Nanobody variants against a Bacillaceae IDEAL domain-containing protein

The site on this IDEAL domain-containing protein posed a mixed chemical problem. Acidic side chains sat among leucines and aromatic rings on a helix, beside strands bearing more hydrophobic groups. A binder had to cover the greasy surface without leaving carboxylates stripped of water and unpaired.

Target sequence: MIQHFIAKETFTHQIECFCPGNIHSTTLTINKMDILEVREQSFTFHNGWFVQAIINNHGCFYIALEDLDQYFYQGRLITTIDLELNLNYLQLQIDKALEKRDEELFLKSTKQLKESNALKMQIEHFINNEVGNYYSQ

Starting nanobody (VHH) sequence: QLQLVESGGGLVQPGGSLRLSCEASGFTFGPRAMYWYRQAPGKQRELVAFILIEALTGYADSVKGRFTISRDNAKNTVYLQMNSLRPEDTAIYYCAKIIRDDGINTMYWGKGTPVTVSS

Modelled complex:
Amino acid sequence: MIQHFIAKETFTHQIECFCPGNIHSTTLTINKMDILEVREQSFTFHNGWFVQAIINNHGCFYIALEDLDQYFYQGRLITTIDLELNLNYLQLQIDKALEKRDEELFLKSTKQLKESNALKMQIEHFINNEVGNYYSQ
Amino acid sequence: QLQLVESGGGLVQPGGSLRLSCEASGFTFGPRAMYWYRQAPGKQRELVAFILIEALTGYADSVKGRFTISRDNAKNTVYLQMNSLRPEDTAIYYCAKIIRDDGINTMYWGKGTPVTVSS
Repeated sequence: MIQHFIAKETFTHQIECFCPGNIHSTTLTINKMDILEVREQSFTFHNGWFVQAIINNHGCFYIALEDLDQYFYQGRLITTIDLELNLNYLQLQIDKALEKRDEELFLKSTKQLKESNALKMQIEHFINNEVGNYYSQ
Repeated sequence: QLQLVESGGGLVQPGGSLRLSCEASGFTFGPRAMYWYRQAPGKQRELVAFILIEALTGYADSVKGRFTISRDNAKNTVYLQMNSLRPEDTAIYYCAKIIRDDGINTMYWGKGTPVTVSS
């Protein structure tokens, strides 16, 4: 199983060090439009679940499932399925705005539709351009 | 207050199927991570499956291909479909949630639902 996320905003993530003798935590900046690929590999460490992640086809690391949960709940990471649902919702809002001649709703909804479609195009292009093997950039 | 209520356990023959349910309340349910664990007599609790979203799931090696975790956010419910059951799947099955607060993870458990796989 492979799951892709796209970052809706720029934020920082603290990468866990699993080295008992040299405990180092490094900070990763995840930029708006970055693609996070999450793989099936998982393990436990200090009562937390960690999953393998790759950002923009480079930089492999492990991320706590609880951190993924938080970023997703906060709307910082979003999936293609969520983007599809949001695009459908926004199209309904645009149709409603046209029927009611509501200019404010129309302008807001079309702007949001454009932003969501840009995210969808970015993550879909990334997925379509992947090959069956891994390359570092 | 967070509550997790498991159901759907019972007695089943080897090769049979059961569907467990976990109804959650006291927190915003979807798209939050949810877990199934089990505990066989005399053993430690072990992970069976996790789900964050419908497409991000994971399974213990012993159940891969036989068990499927899913969720229905409208019902605040997580399911575990268990197929091709074996006697070694006999255990109390627990639904679980982790709450992260001030960097501290707390594990919350349901009361469990017993599953017995026997002739």

The structures and binding outcomes described here were all computed, not measured. Numbering runs sequentially along each chain, without an antibody scheme, and every mutation was in the binder.

At the outset, the binder's CDR1 lay along the target helix, CDR2 spanned helix and strands, and CDR3 met target Glu66 and Asp67. Framework residues Tyr37 and Leu47 contacted target Trp49. Each candidate was made from the running best and compared with it.

1. Phe50Glu + Ile98Phe changed a CDR2 ring resting on target Leu65 and a CDR3 side chain against target Glu66. The pair left the predicted hold on the target far looser than that of the starting design. No reliable pose emerged. Charge beside a leucine or extra bulk in CDR3 could each have been responsible.

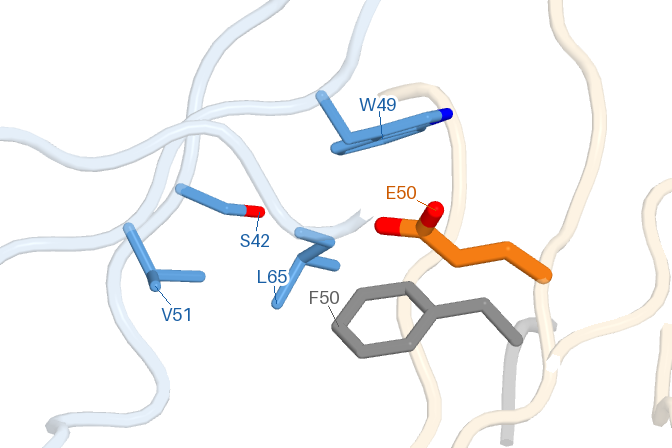
Phe50Glu with target Ser42, Trp49, Val51 and Leu65, the old side chain in gray, the new in orange and target residues in blue. Here and below, any dashes link polar atoms that lie close in one sampled model; the description keeps to bonds found in a majority of the models.

2. Ile53Glu + Ala55Trp altered CDR2, where Ile53 lay against target Gln3 and Phe72, and Ala55 grazed target Met1 and Gln3. The combination was predicted to be neutral for binding and was not kept. Trp55 covered target Gln3, Phe5, Phe72 and Thr79, but Glu53 approached the like charge of target Asp69, which lost its salt bridge to binder Arg32. Added packing may have offset poorer electrostatics.

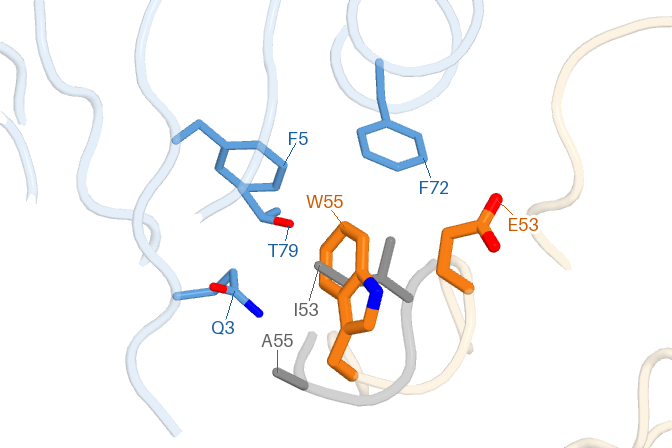
Ile53Glu + Ala55Trp with target Gln3, Phe5, Phe72 and Thr79.

3. Tyr35Phe + Arg100Lys changed two partners of the acidic helix. In CDR1, Tyr35 hydrogen-bonded to target Glu66 and touched Trp49 and Leu65, while Arg100 in CDR3 paired with target Asp67. On this prediction, the mutations would make binding weaker. The pose was too uncertain to show whether the missing hydroxyl or the replaced guanidinium mattered more.

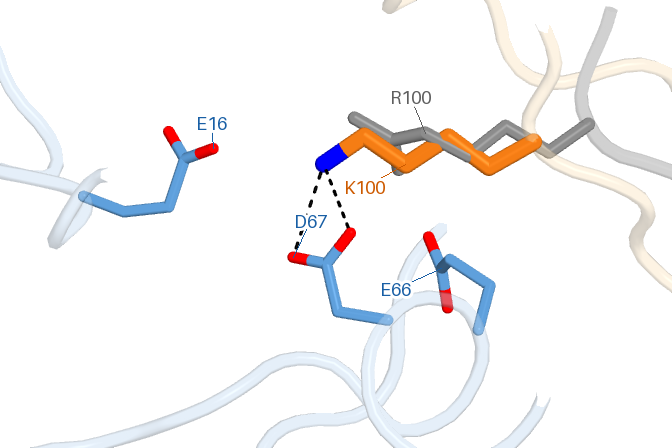
Arg100Lys with target Glu16, Glu66 and Asp67.

4. Thr28Gly + Pro31Leu replaced two CDR1 residues leaning on target Tyr73, the proline also meeting Phe72. In the model, they left the strength of the interaction about the same and were set aside. Gly28 made no lasting contact and Leu31 kept only target Phe72, suggesting that those Tyr73 contacts contributed little.

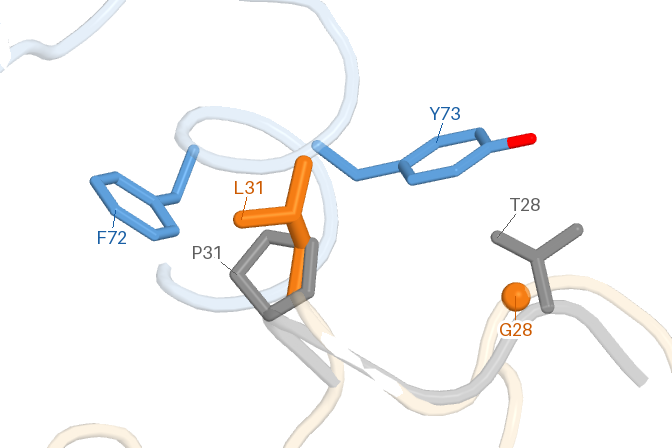
Thr28Gly + Pro31Leu with target Phe72 and Tyr73.

5. Arg32Val exchanged a CDR1 side chain that lay against target Tyr73 and formed a salt bridge with Asp69. It left the modelled hold looser than that of the running best. The binder could not be placed with confidence, but a short, uncharged valine presumably supplied neither the reach nor the ion pair.

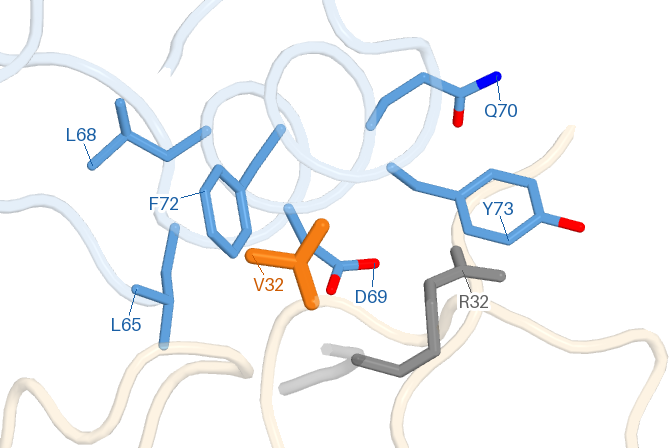
Arg32Val, laid onto the earlier design's pose, with target Leu65, Leu68, Asp69, Gln70, Phe72 and Tyr73.

6. Ala55Ser added a hydroxyl to the CDR2 alanine that skimmed target Met1 and Gln3. It was predicted to benefit binding, and this candidate became the running best. Ser55 hydrogen-bonded to target Gln3, a plausible source of the gain, although binder Tyr35 lost contact with target Trp49.

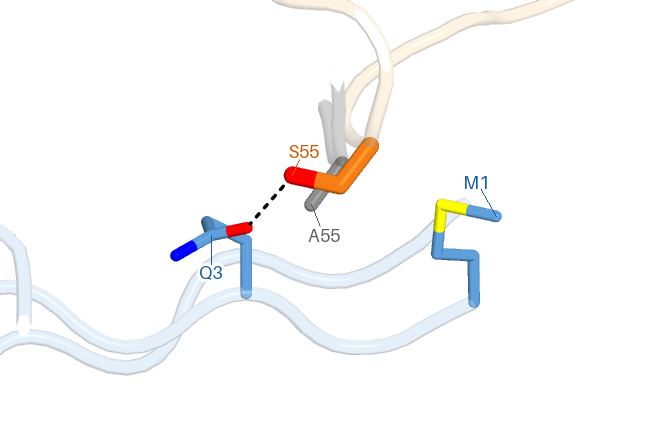
Ala55Ser with target Met1 and Gln3.

7. Ala33Tyr + Met107Tyr introduced rings into CDR1 and CDR3. Ala33 sat against target Leu65 and Asp69, its backbone hydrogen-bonded to the latter, while Met107 brushed target Asn47. By this prediction, binding would be far weaker. No dependable pose resulted; crowding at the snug position 33 seemed likely, though neither mutation was tested alone.

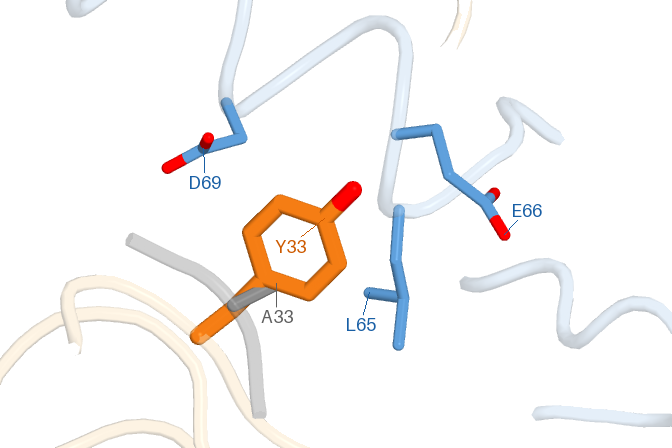
Ala33Tyr with target Leu65, Glu66 and Asp69.

8. Pro31Gly + Ile53Leu changed two neighbors of target Phe72, the isoleucine also touching Gln3. The pair strengthened the predicted interaction, and both were carried forward. Leu53 kept the isoleucine's contacts and added target Phe5 and Thr79, whereas Gly31 hardly reached Phe72. Binder Leu47 gained target Asn47 and Gly48, while binder Ser55 lost its hydrogen bond. Leucine may have fitted the aromatic patch better, but a more flexible CDR1 could also have helped.

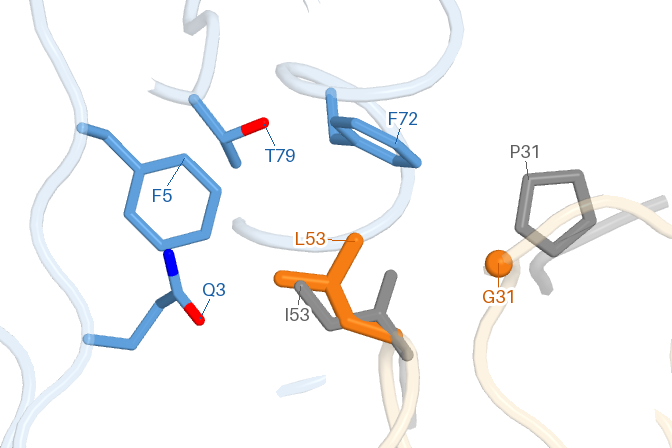
Pro31Gly + Ile53Leu with target Gln3, Phe5, Phe72 and Thr79.

9. Gly58Met put a side chain on a CDR2 residue in glancing contact with target Ser42 and Trp49. It left the computed hold far looser. Met58 reached target Glu40 and Val51, but binder Ala33 and Tyr35 came away from target Leu65, and Tyr35 from Trp49 too. The added bulk probably propped the interface open.

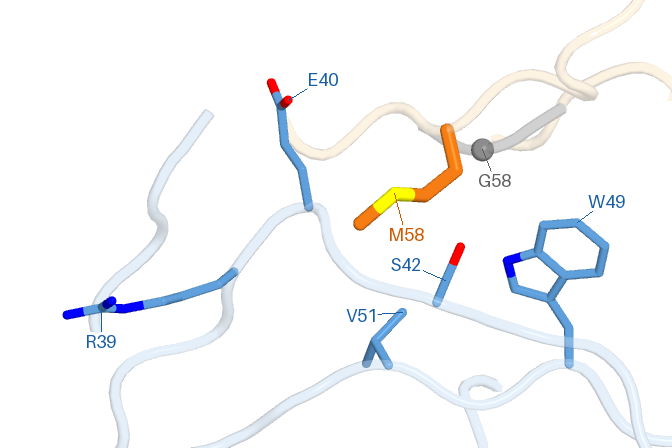
Gly58Met with target Arg39, Glu40, Ser42, Trp49 and Val51.

10. Tyr35His + Leu52Ile replaced the tyrosine spanning target Trp49, Leu65 and Glu66, and a CDR2 leucine on target Leu65, Leu68 and Asp69. The pair was predicted to be beneficial for binding and joined the running best. His35 kept the hydrogen bond to Glu66 without the tyrosine's packing, and Ile52 kept the leucine's partners. The contacts alone did not explain the gain.

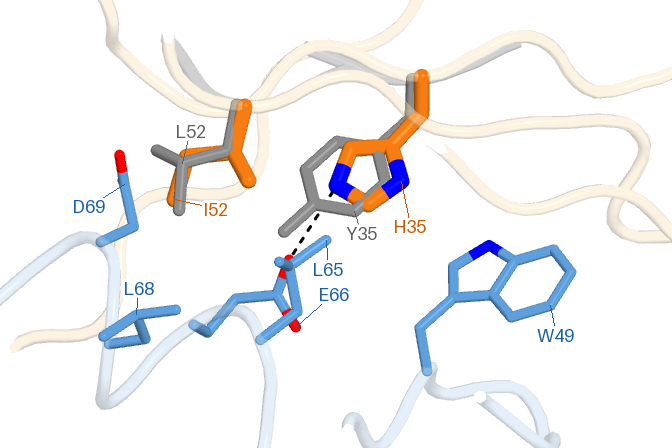
Tyr35His + Leu52Ile with target Trp49, Leu65, Glu66, Leu68 and Asp69.

11. His35Tyr + Thr57Ile restored tyrosine where histidine bonded to target Glu66 and changed a CDR2 threonine grazing target Glu40. As modelled, this would make binding far weaker. Tyr35 retained the bond, but Ile57 found no steady partner and the pose shifted, separating binder Ala33 from target Leu65. Either the larger ring or the loss of threonine's hydroxyl might have unsettled the fit.

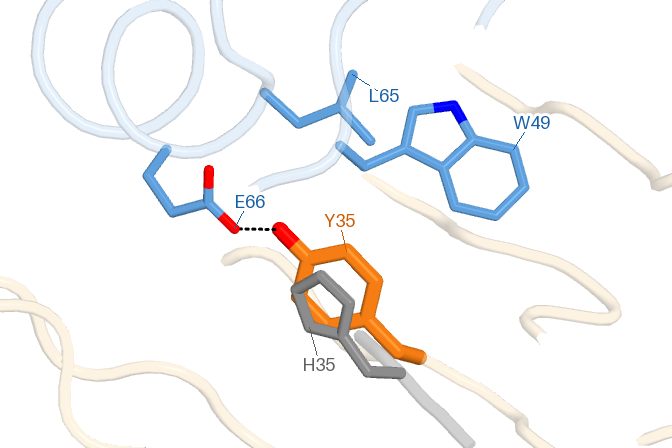
His35Tyr with target Trp49, Leu65 and Glu66.

12. Ser55Phe enlarged the CDR2 serine, which by then rested on target Met1. It weakened the predicted interaction. Phe55 still touched only Met1, so the ring apparently found little to bury itself against. The earlier tryptophan here had reached the target's aromatic patch, but binder Leu53 now occupied that surface.

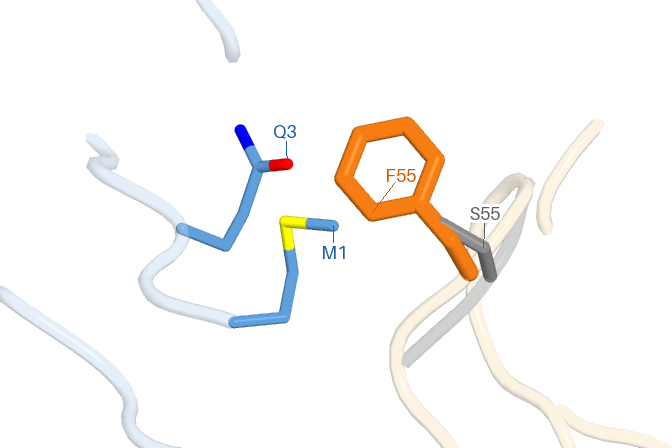
Ser55Phe with target Met1 and Gln3.

13. Ala33Leu + Ile98Val enlarged the alanine against target Leu65 and Asp69 and trimmed the isoleucine against target Glu66. Together they left the expected hold looser. Both positions kept their partners and Leu33 also reached Glu66, but binder His35 lost its bond to that glutamate and binder Ile52 left target Leu65. This again suggested crowding at position 33, without excluding a cost from valine.

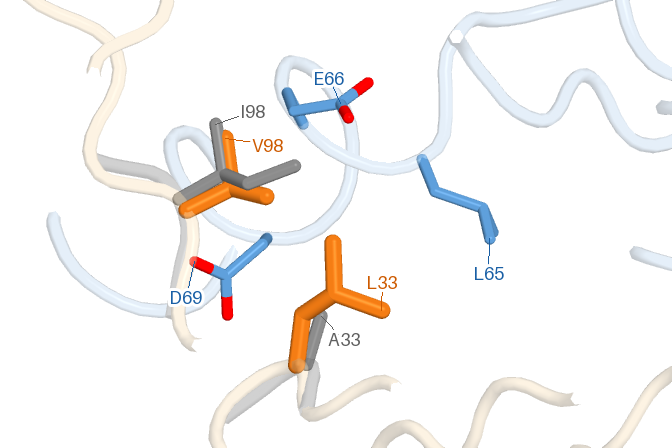
Ala33Leu + Ile98Val with target Leu65, Glu66 and Asp69.

14. Arg100Ala shortened the CDR3 arginine that lay across target Glu66 and formed a salt bridge with Asp67. It was predicted to be highly detrimental to binding. Ala100 still touched Glu66, but the bridge vanished, as did binder His35's hydrogen bond. A new bond from binder Arg32 to target Gln70 apparently could not compensate for leaving those carboxylates without their partners.

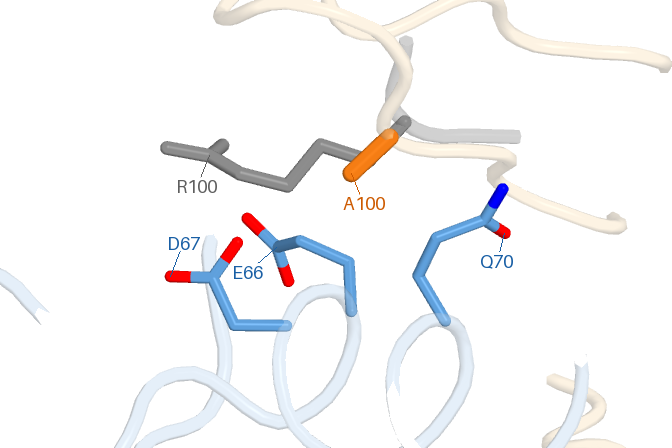
Arg100Ala with target Glu66, Asp67 and Gln70.

15. Gly31Trp placed an indole where the CDR1 glycine only brushed target Phe72. On this prediction, binding would be little different, so glycine stayed. Trp31 settled against Phe72, suggesting a roomy position where extra contact earned little.

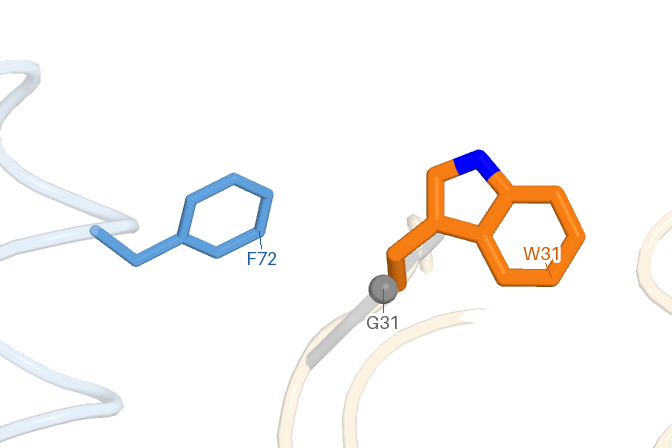
Gly31Trp with target Phe72.

16. His35Met + Thr57Asn changed the hydrogen-bond partner of target Glu66 and the threonine skimming target Glu40. The pair weakened the modelled interaction. Met35 lay on target Leu65 instead, and Asn57 remained marginal. Binder Asn105 picked up a bond to Glu66, perhaps an imperfect substitute for histidine's, although the two mutations' effects could not be separated.

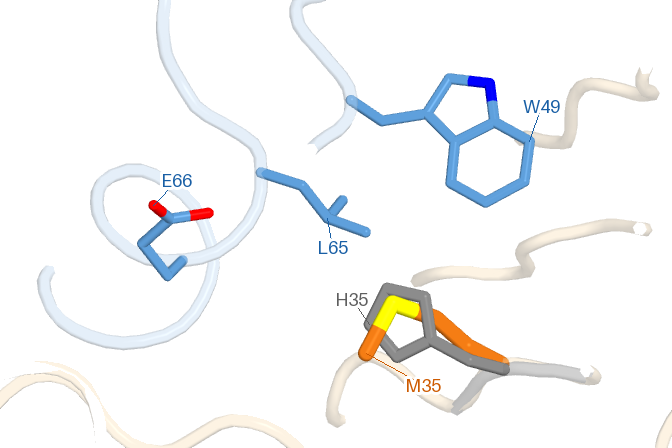
His35Met with target Trp49, Leu65 and Glu66.

17. Thr57Ile + Gly58Tyr altered adjacent CDR2 residues, the first lightly touching target Glu40 and the second Ser42 and Trp49. They left the predicted hold far looser. Ile57 had no stable contact, while Tyr58 bonded to the backbone of target Arg39 and spread over Glu40, Ser42, Trp49 and Val51. The pose moved, and binder Ala33 again lost target Leu65. As with methionine, bulk at 58 probably gained strand contacts at the helix's expense, though Ile57 may have contributed.

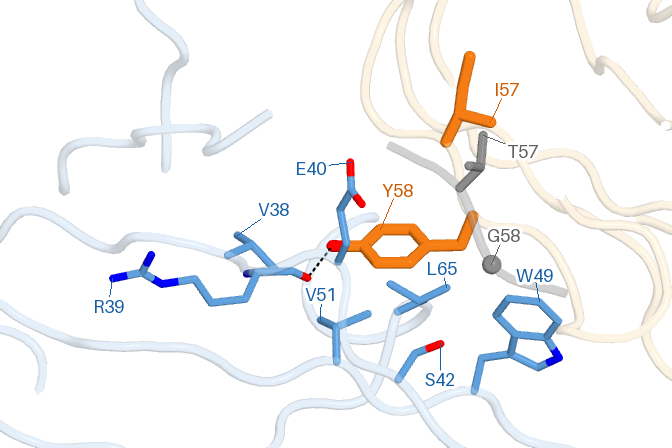
Thr57Ile + Gly58Tyr with target Val38, Arg39, Glu40, Ser42, Trp49, Val51 and Leu65.

The best design overall was candidate 10, carrying Pro31Gly + Tyr35His + Leu52Ile + Ile53Leu + Ala55Ser. It was predicted to bind far better than the start, with a confidently modelled interface.

Final sequence: QLQLVESGGGLVQPGGSLRLSCEASGFTFGGRAMHWYRQAPGKQRELVAFIILESLTGYADSVKGRFTISRDNAKNTVYLQMNSLRPEDTAIYYCAKIIRDDGINTMYWGKGTPVTVSS

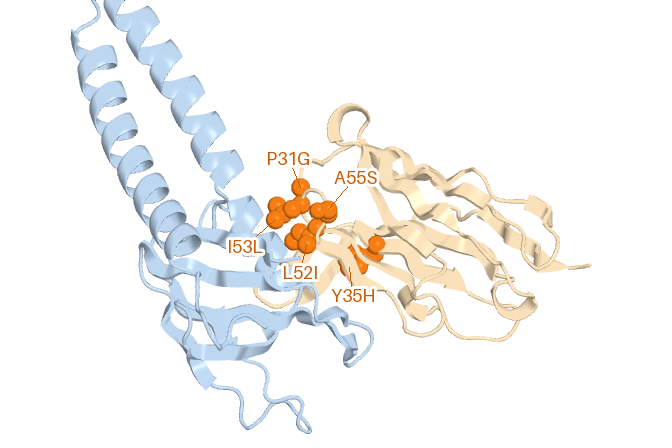
The final complex, with the target in pale blue, the binder in pale orange and side chains differing from the start as orange spheres.

The predictions favored a binder that gave the target helix's carboxylates polar partners: Arg100 for target Asp67, Arg32 and Lys97 for target Asp69, and His35 for target Glu66. The arginines had the most direct support, since replacing either alone weakened predicted binding. Hydrophobic side chains carried the adjoining surface, with binder Leu47 and Phe50 around target Trp49, Ile52 on target Leu65 and Leu68, and Leu53 against target Phe5 and Phe72.

The models also preferred small residues at binder positions 33, 55 and 58, namely alanine, serine and glycine, whereas position 31 tolerated very different sizes. They argued against removing the salt bridges and against bulk at 58 and probably 33, where new contacts came with the loss of existing ones on the target helix.